Student: What is the target, and how does the starting design sit on it?

Tutor: The target is a helix-turn-helix DNA binding domain protein from an unclassified Zitchvirus, possibly a single domain of it, and the binder is an antibody Fv. Every complex here is a model, so the binding outcomes are predictions rather than measurements.

Student: Here is the target sequence: MTDKPRLLRQGQAAEYIGVGISTIQRMIASGALPTVQLTPKGWPMIDRHDLDAYIEQRKQAKEIAG

And here is the starting design, numbered sequentially along each chain: VH: QVQLVQSGGGLVQPGGSLRVSCAASGFTLSSSIMDWVRQAPGKGFEWVGRSTLFRGEETTEYAASVRGRFTISRHTSEDLLYLELNTVKTEDTAVYFCARVEMVTSGGITRNTLLAIWGQGTMVTVSS VL: DIQMTQSPSSVSASVGDRVIITCRASQGIYRALAWYQQKPGRAPRLLIYDASTLQSGVPSRFSGRGSGTEFTLTINSLQPEDFATYYCQQQLFGLLTFGGGTKVEIK

Predicted structure:
């Protein structure tokens, strides 16, 4: 069993990758990070596997810290 | 009727600059996620950048190949999107398209993006 | 970085033929795949999104299927207006990536 849930709330996603919650919110708003909505009126969640995949993509793009 | 009408472009020398424009019609640009995508002659597509309005603030993201040289900006009251190409190289020669990003639900639960509305394209030729 | 690989790069076909185009993703993208049609000198036209959902106004002779890493676009009974280049595009992440294209030409 993992120590972390598969689906993360925005704050949990921010904690998971070590950024502020506004960074997660911008990623969602721009379409850069997909979200999961288990119910029609439920909070959008982030699949941890998608977040991991997103990070791997960015590592390959050779980002430079601003 | 929803459409994107482009203008600008043309011939520019290496190291030069020019601006391509994209006018929104039938919707407001201020609430839209917008992409620039380019297609070199006889080639496929390359994403150039994205402009997003988030909490009233424009944020932009660029492909590594153009970061630091290209700038996306908006004139929101006129529903205009711009791409400024600076310090251009011959490999920047392409047709440049603006496109509106749509958010859709995939598989019933996952929200994803697609480019449903495209401008007609603007040719930029970088040549000595 | 998700690589999108299309095959074949071109196909020669006659009106009435069935044409099948394949797109492969370098990693799983669920059903997050779109298909576009582009004619020379024109902007691309969205045909299919979410792997199999036809965009409004697209003829039913177009169909899509697949999930995970393998996807197909099928044109049943090719029409004269279908001679064009077709592109797949992954929809999952903001760094949009496209396949290299498949040109469908007159035999």
């Amino acid at each position: 069993m993992t120590d972390k849930p598969r689906l993360l709330r925005q704050g949990q996603a921010a904690e998971y990758i070590g950024v502020g919650i506004s960074t997660i919110q911008r990623m969602i708003a721009s379409g850069a990070l997909p979200t999961v909505q288990l119910t029609p009126k439920g909070w959008p969640m982030i699949d941890r596997h998608d977040l991991d995949a997103y990070i791997e993509q960015r590592k390959q793009a050779k980002e430079i810290a601003g | 009727q929803v459409q994107l009408v482009q203008s600008g472009g043309g011939l520019v020398q290496p190291g030069g600059s020019l601006r391509v424009s994209c006018a929104a019609s039938g919707f407001t640009l201020s609430s839209s996620i917008m992409d620039w995508v380019r297609q070199a002659p006889g080639k496929g597509f390359e994403w150039v950048g994205r402009s997003t309005l988030f909490r009233g603030e424009e944020t932009t993201e660029y492909a590594a190949s153009v970061r630091g040289r290209f700038t996306i900006s908006r004139h929101t009251s006129e529903d205009l999107l711009y791409l400024e190409l600076n310090t251009v190289k011959t490999e920047d020669t392409a047709v440049y398209f603006c496109a509106r990003v749509e958010m859709v639900t995939s598989g019933g639960i996952t929200r994803n993006t697609l480019l449903a509305i495209w401008g007609q394209g603007t040719m930029v030729t970088v040549s000595s | 970085d998700i690589q999108m690989t299309q095959s074949p790069s071109s196909v020669s076909a006659s009106v009435g033929d069935r044409v099948i185009i394949t797109c492969r993703a370098s990693q799983g993208i669920y059903r997050a795949l779109a298909w576009y049609q582009q004619k020379p000198g024109r902007a691309p036209r969205l045909l299919i999104y979410d792997a199999s959902t036809l965009q409004s106004g697209v003829p039913s002779r177009f169909s899509g299927r697949g999930s995970g890493t393998e996807f197909t676009l099928t044109i049943n009974s090719l029409q004269p207006e279908d001679f064009a280049t077709y592109y797949c595009q992954q929809q999952l992440f903001g760094l949009l990536t496209f396949g290299g294209g498949t040109k469908v030409e007159i035999k």

Which residues meet?

Tutor: Heavy CDR-H2 covers the target helix bearing Gln25, Arg26, Ala29 and Ser30. Heavy CDR-H3 touches the target's Gly31 and pairs backbone to backbone with its strand at Thr35 and Gln37. Light CDR-L3 rests on target Pro34. On another target helix, light Tyr30 hydrogen-bonds to Asp50, and heavy Glu61 forms a salt bridge with Arg58.

Student: Does predicted binding rise after heavy Arg50→Asn/light Phe93→Ser?

Tutor: No, it falls. In the reference, our best design so far, heavy Arg50 hydrogen-bonds to the backbone of target Ser30, and light Phe93 lies against target Pro34 and Asp50. The variant cannot be placed reliably. Both side chains shrink, so lost reach or lost packing could be responsible.

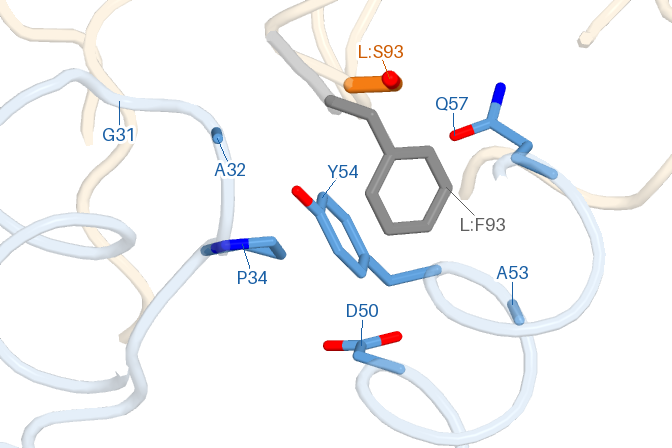
Light Phe93→Ser overlaid on the earlier pose near target Pro34 and Asp50, with the old side chain gray, the new one orange and target residues blue. Here and below, any dashes link polar atoms that lie close in one sampled model; the description keeps to bonds found in a majority of the models.

Student: How is binding affected by heavy Ile33→Phe/heavy Arg111→Ala?

Tutor: Negatively, the model predicts. In CDR-H1, heavy Ile33 touches target Ser30, while heavy Arg111 pairs with the backbone of target Thr35. Alanine could keep a backbone bond, and phenylalanine might crowd the helix, but the variant's pose is too uncertain to tell.

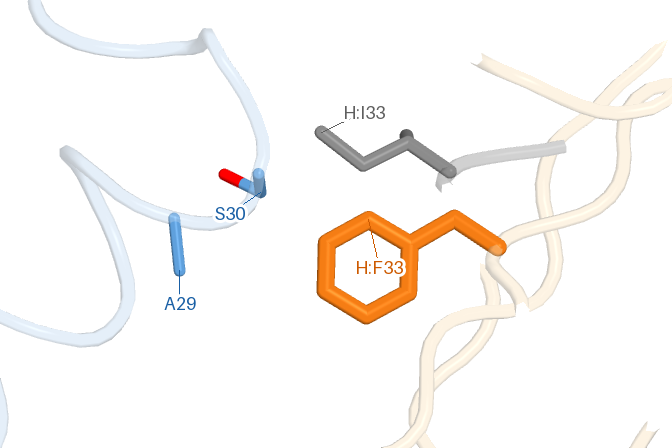
Heavy Ile33→Phe beside target Ala29 and Ser30.

Student: Is light Tyr30→Asp/light Leu92→Phe predicted to bind less well than the reference?

Tutor: No, comparable binding is predicted. Aspartate replaces a hydrogen-bond partner of target Asp50 with a like charge, and phenylalanine enlarges the residue resting on target Pro34. No dependable pose emerges, so contacts cannot explain the tie.

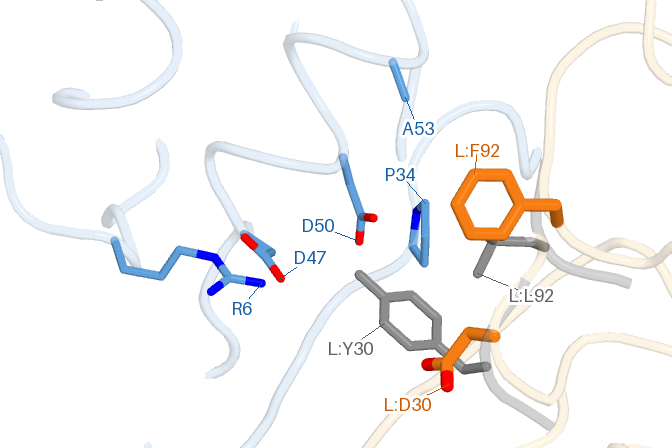
Light Tyr30→Asp/light Leu92→Phe with target Pro34, Asp47 and Asp50.

Student: Does heavy Thr113→Asp/light Leu92→Pro raise predicted binding?

Tutor: No, it stays flat. Heavy 113 loses its hold on target Gly31, and light 92 trades packing on target Pro34 for a backbone hydrogen bond to Gln57. Heavy Arg111 now meets Pro34, while light Phe93 and Leu95 reach target Arg58. The gains may offset the losses.

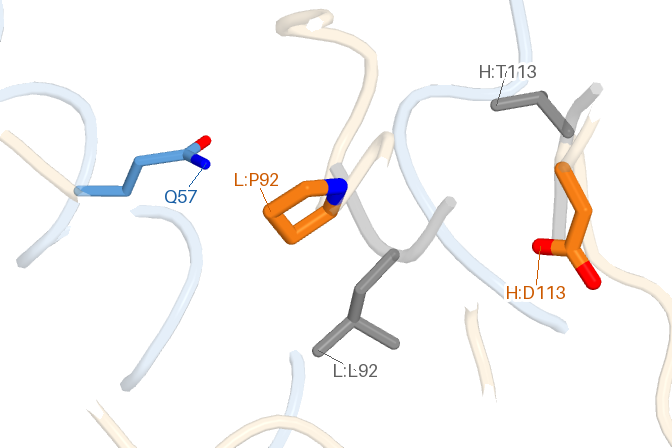
Light Leu92→Pro/heavy Thr113→Asp with target Gln57, the old binder overlaid on the new pose.

Student: What does heavy Phe54→Ile do to binding?

Tutor: It is predicted to weaken it. The CDR-H2 ring spreads across target Gln25, Arg26 and Ala29, and with isoleucine no convincing pose is found. Since isoleucine is also hydrophobic, the ring's broad, flat shape probably matters.

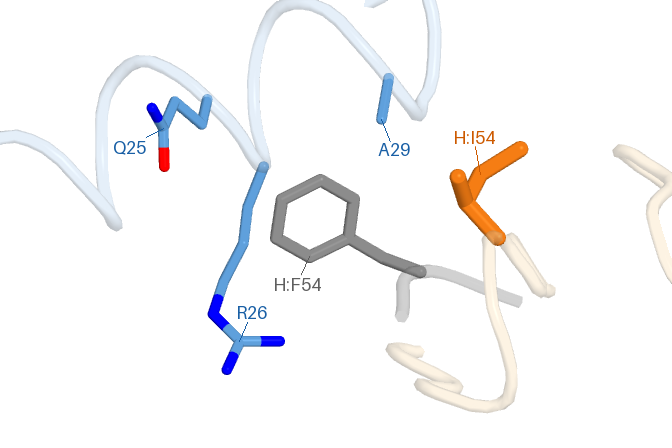
Heavy Phe54→Ile overlaid on the earlier pose beside target Gln25, Arg26 and Ala29.

Student: Is weaker binding expected from heavy Arg55→Thr/light Gly94→Asn?

Tutor: No, about the same is expected. Heavy 55 gives up its hydrogen bond to target Gln25. Light 94, which only grazed the target's loop, now nestles against Gly31 and Ala32 and bonds to the Ser30 and Gly31 backbones. However, heavy Ile33 leaves Ser30, and heavy Arg67 nears the like-charged target Arg58, perhaps cancelling any benefit.

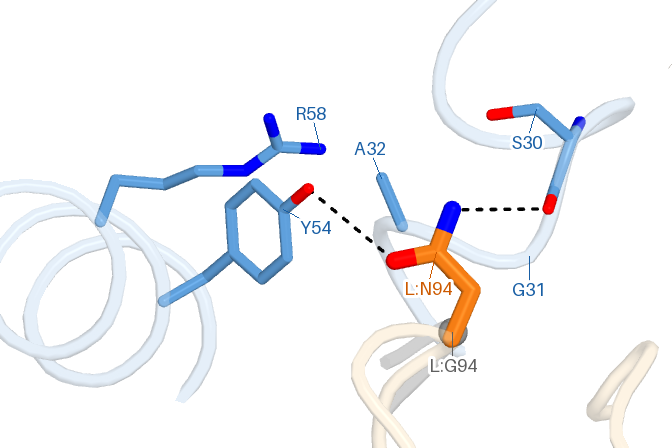
Light Gly94→Asn with target Ser30, Gly31 and Ala32.

Student: Does modelled binding rise with light Leu92→Tyr?

Tutor: No, it stays level. Tyrosine keeps the contact with target Pro34 and adds packing and a hydrogen bond at Asp50. An exposed hydrogen bond may merely replace one made with water.

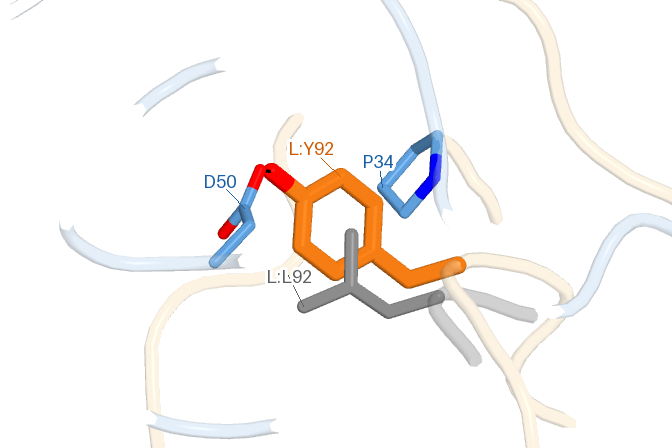
Light Leu92→Tyr beside target Pro34 and Asp50.

Student: How does binding respond to heavy Phe54→Gly/heavy Asn112→Arg?

Tutor: Negatively, by prediction. Glycine removes the ring covering target Gln25, Arg26 and Ala29, while arginine replaces a CDR-H3 residue that only brushes target Pro34. The pose becomes unreliable. Given the isoleucine result, the missing ring is the likelier cause.

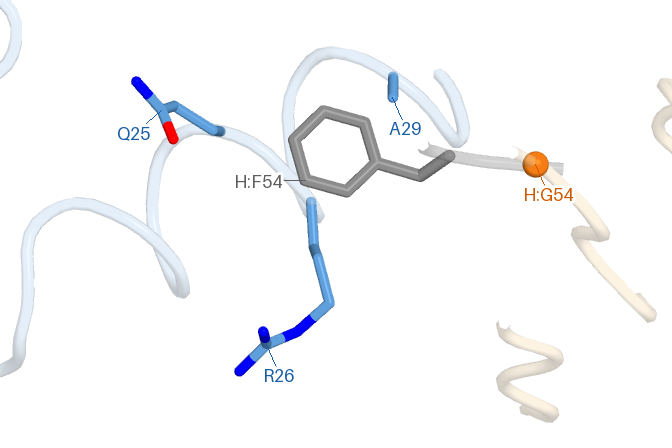
Heavy Phe54→Gly beside target Gln25, Arg26 and Ala29.

Student: Would one anticipate heavy Asn112→Tyr/light Tyr30→Lys to fall below the reference?

Tutor: No, better binding is predicted, and this becomes the reference. In CDR-L1, light Lys30 turns the hydrogen bond with target Asp50 into a salt bridge, while heavy Tyr112 still just skims target Pro34. The charge pairing is a plausible reason, though this round cannot separate the substitutions.

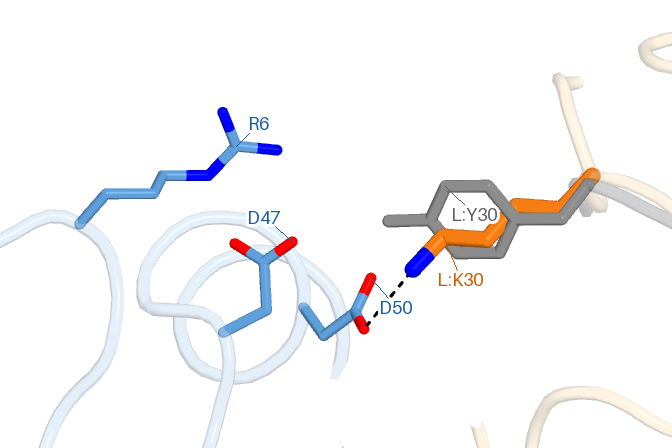
Light Tyr30→Lys with target Arg6, Asp47 and Asp50.

Student: Does predicted binding go up after heavy Arg50→Met/heavy Tyr112→His?

Tutor: No, it falls sharply. Heavy Arg50 both leans on target Ser30 and bonds to its backbone, a bond methionine's side chain cannot donate. Heavy Tyr112 has little contact to lose. That casts suspicion on losing arginine, although there is no trustworthy pose to check.

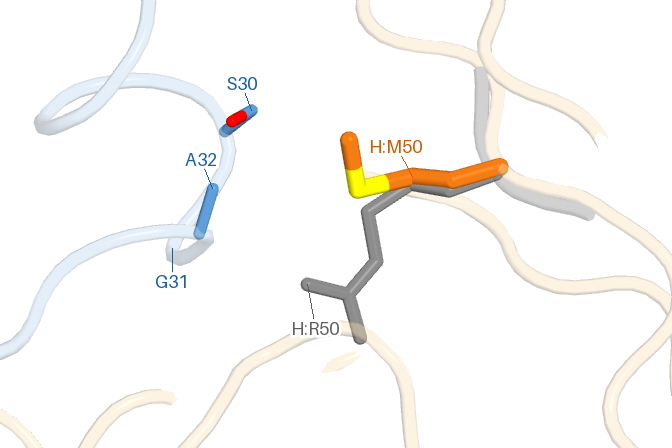
Heavy Arg50→Met overlaid on the earlier pose near target Ser30, Gly31 and Ala32.

Student: How is binding affected by heavy Arg50→Tyr/heavy Phe54→Met?

Tutor: Negatively, in the prediction. The arginine at target Ser30 and the ring over Gln25, Arg26 and Ala29 both go, and the model finds no settled placement. The replacements are sizeable, so bulk alone seems insufficient along this helix.

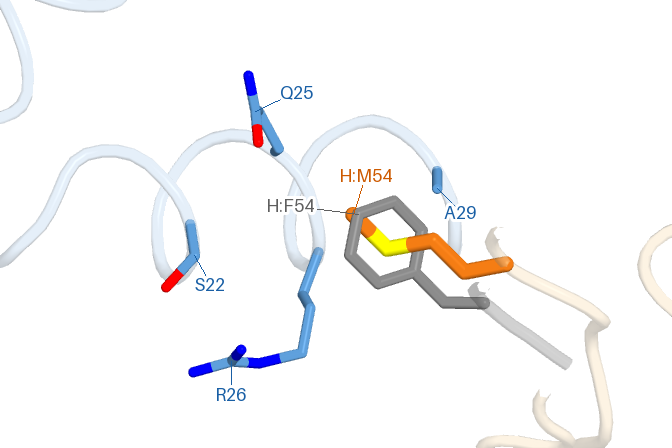
Heavy Phe54→Met with target Ser22, Gln25, Arg26 and Ala29.

Student: Is heavy Gly108→His expected to bind less well than the reference?

Tutor: No, comparable binding is expected. Either residue makes only glancing contact with target Gln37, so this CDR-H3 position seems to have room for a side chain but little use for this one.

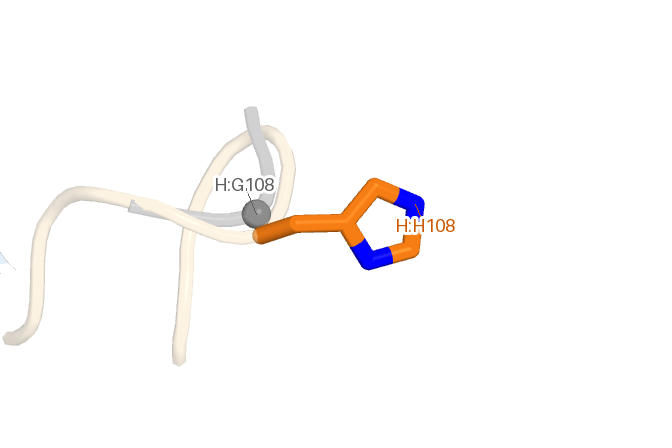
Heavy Gly108→His, with no target residue near enough to draw.

Student: Does predicted binding rise after heavy Arg55→Asn/light Leu95→Thr?

Tutor: Yes, greatly, and this is the new reference. Heavy 55 loses its hydrogen bond to target Gln25, and light 95 goes from lying against target Gln57 to hardly reaching Arg58. The gains appear elsewhere: light Asp1 pairs with the backbone of target Gln57, light Gln27 bonds to the backbone of target Ala53, and light Phe93 meets target Leu33. A smaller residue at light 95 may let that chain settle closer, but neither substitution is tested alone.

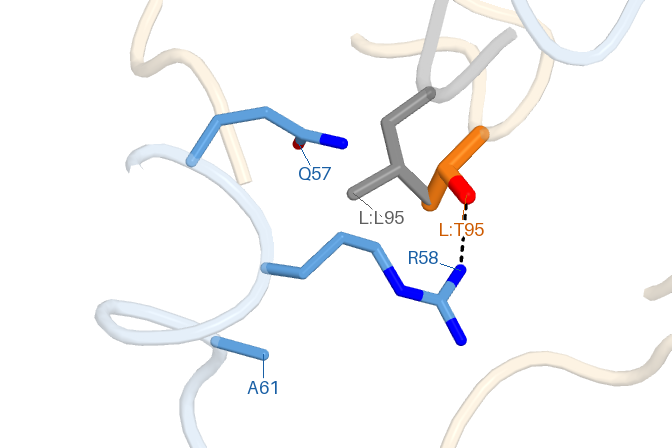
Light Leu95→Thr beside target Gln57, Arg58 and Ala61.

Student: What is the effect of heavy Thr113→Ile on binding?

Tutor: A negative one is predicted. Isoleucine still rests on target Gly31, and light Gly94 gains a backbone bond to it, but the light Gln27 bond to target Ala53 and the light Phe93 contact with target Leu33 disappear. The larger side chain may nudge the light chain out of position.

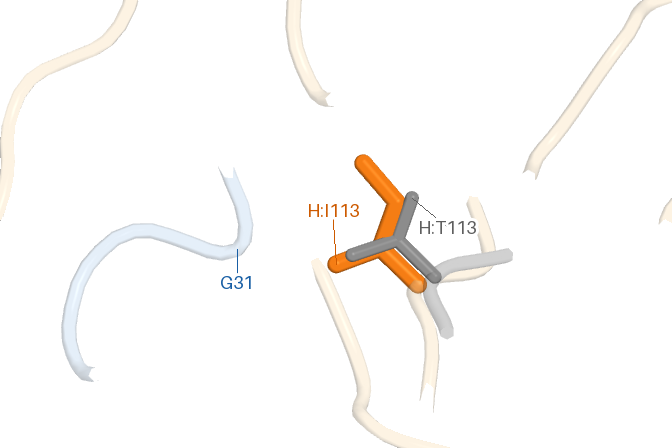
Heavy Thr113→Ile beside target Gly31.

Student: Is weaker binding predicted for heavy Thr52→Lys/light Gly94→Gln?

Tutor: Yes, much weaker binding is predicted. Heavy Thr52 fits against target Ala29 and Ser30, and light Gly94 bonds to the backbone of target Ala32. The variant has no credible pose. Since light 94 accepted asparagine earlier, a long, charged lysine crowding the helix is the stronger suspect, though unproven.

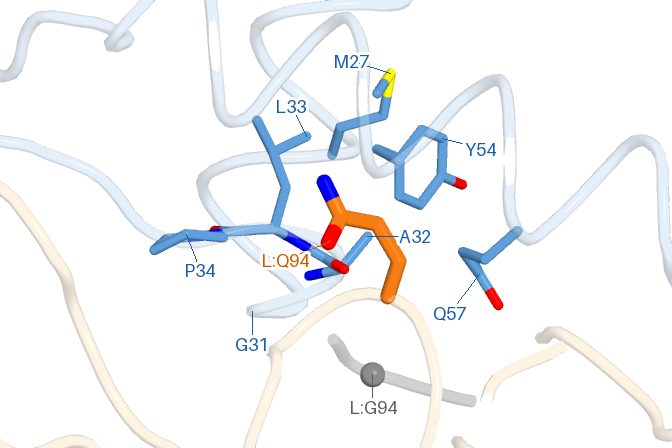
Light Gly94→Gln overlaid on the earlier pose near target Gly31, Ala32 and Tyr54.

Student: Does heavy Ile109→Val lift predicted binding?

Tutor: No, it stays flat. Valine loses isoleucine's packing along target Val36, Gln37 and Leu38 but keeps the backbone bond to Gln37. The strand pairing seems to matter more than that packing.

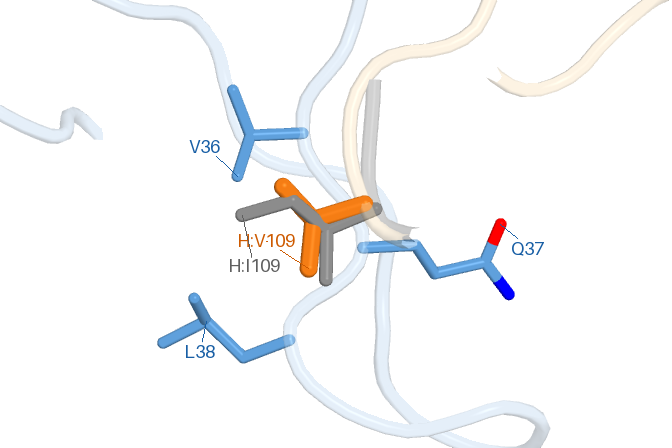
Heavy Ile109→Val along target Val36, Gln37 and Leu38.

Student: How is binding affected by light Gly94→Leu?

Tutor: Positively, the model predicts, so it becomes the reference. Leucine keeps the backbone bond to target Ala32, adds side-chain contact with it, and makes a backbone hydrogen bond to target Gln57. Heavy Tyr112 also settles onto target Pro34. Nonpolar bulk plausibly fills space that glycine left empty.

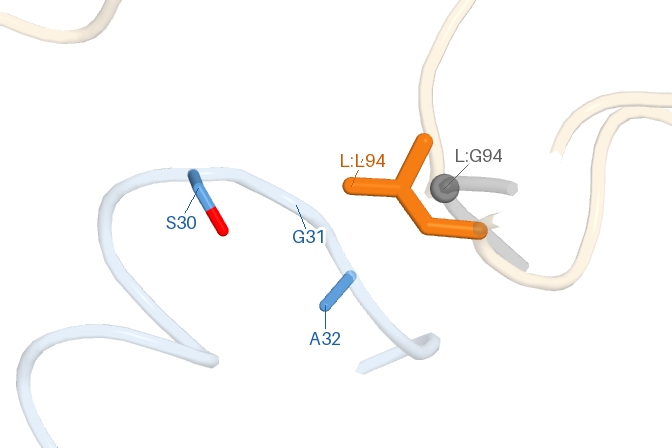
Light Gly94→Leu beside target Ser30, Gly31 and Ala32.

Student: Which design comes out best overall?

Tutor: The one carrying heavy Arg55→Asn/heavy Asn112→Tyr/light Tyr30→Lys/light Gly94→Leu/light Leu95→Thr. Its modelled interface is confident, and it is predicted to bind far better than the start.

Its sequence is: VH: QVQLVQSGGGLVQPGGSLRVSCAASGFTLSSSIMDWVRQAPGKGFEWVGRSTLFNGEETTEYAASVRGRFTISRHTSEDLLYLELNTVKTEDTAVYFCARVEMVTSGGITRYTLLAIWGQGTMVTVSS VL: DIQMTQSPSSVSASVGDRVIITCRASQGIKRALAWYQQKPGRAPRLLIYDASTLQSGVPSRFSGRGSGTEFTLTINSLQPEDFATYYCQQQLFLTLTFGGGTKVEIK

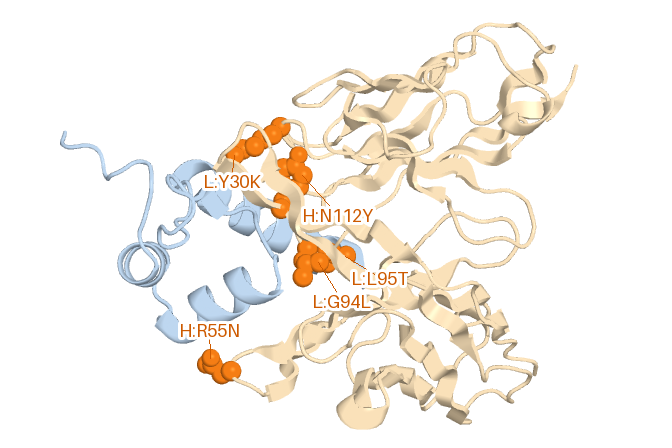
The whole final complex, with the target pale blue, the binder pale orange and side chains that differ from the start as orange spheres.

Student: So what does this target want from a binder?

Tutor: Along the target helix from Gln25 to Ser30, the predictions favor an aromatic ring at heavy 54, arginine at heavy 50 and compact residues at heavy 33 and 52, though only heavy 54 is tested alone. Heavy 55 can do without its bond to Gln25.

Over the target loop from Gly31 to Pro34, they favor leucine at light 94, phenylalanine at light 93 and threonine at heavy 113. Heavy 109 and 111 hold the target's strand through backbone bonds, while heavy 108 and light 92 tolerate change.

On the other helix, the favored design pairs light Lys30 with target Asp50 and heavy Glu61 with target Arg58, and has a small residue at light 95, with neighboring light residues reaching target Ala53 and Gln57.

The predictions argue against replacing heavy Phe54 or Arg50, putting isoleucine at heavy 113 and, less certainly, enlarging heavy 33 or 52.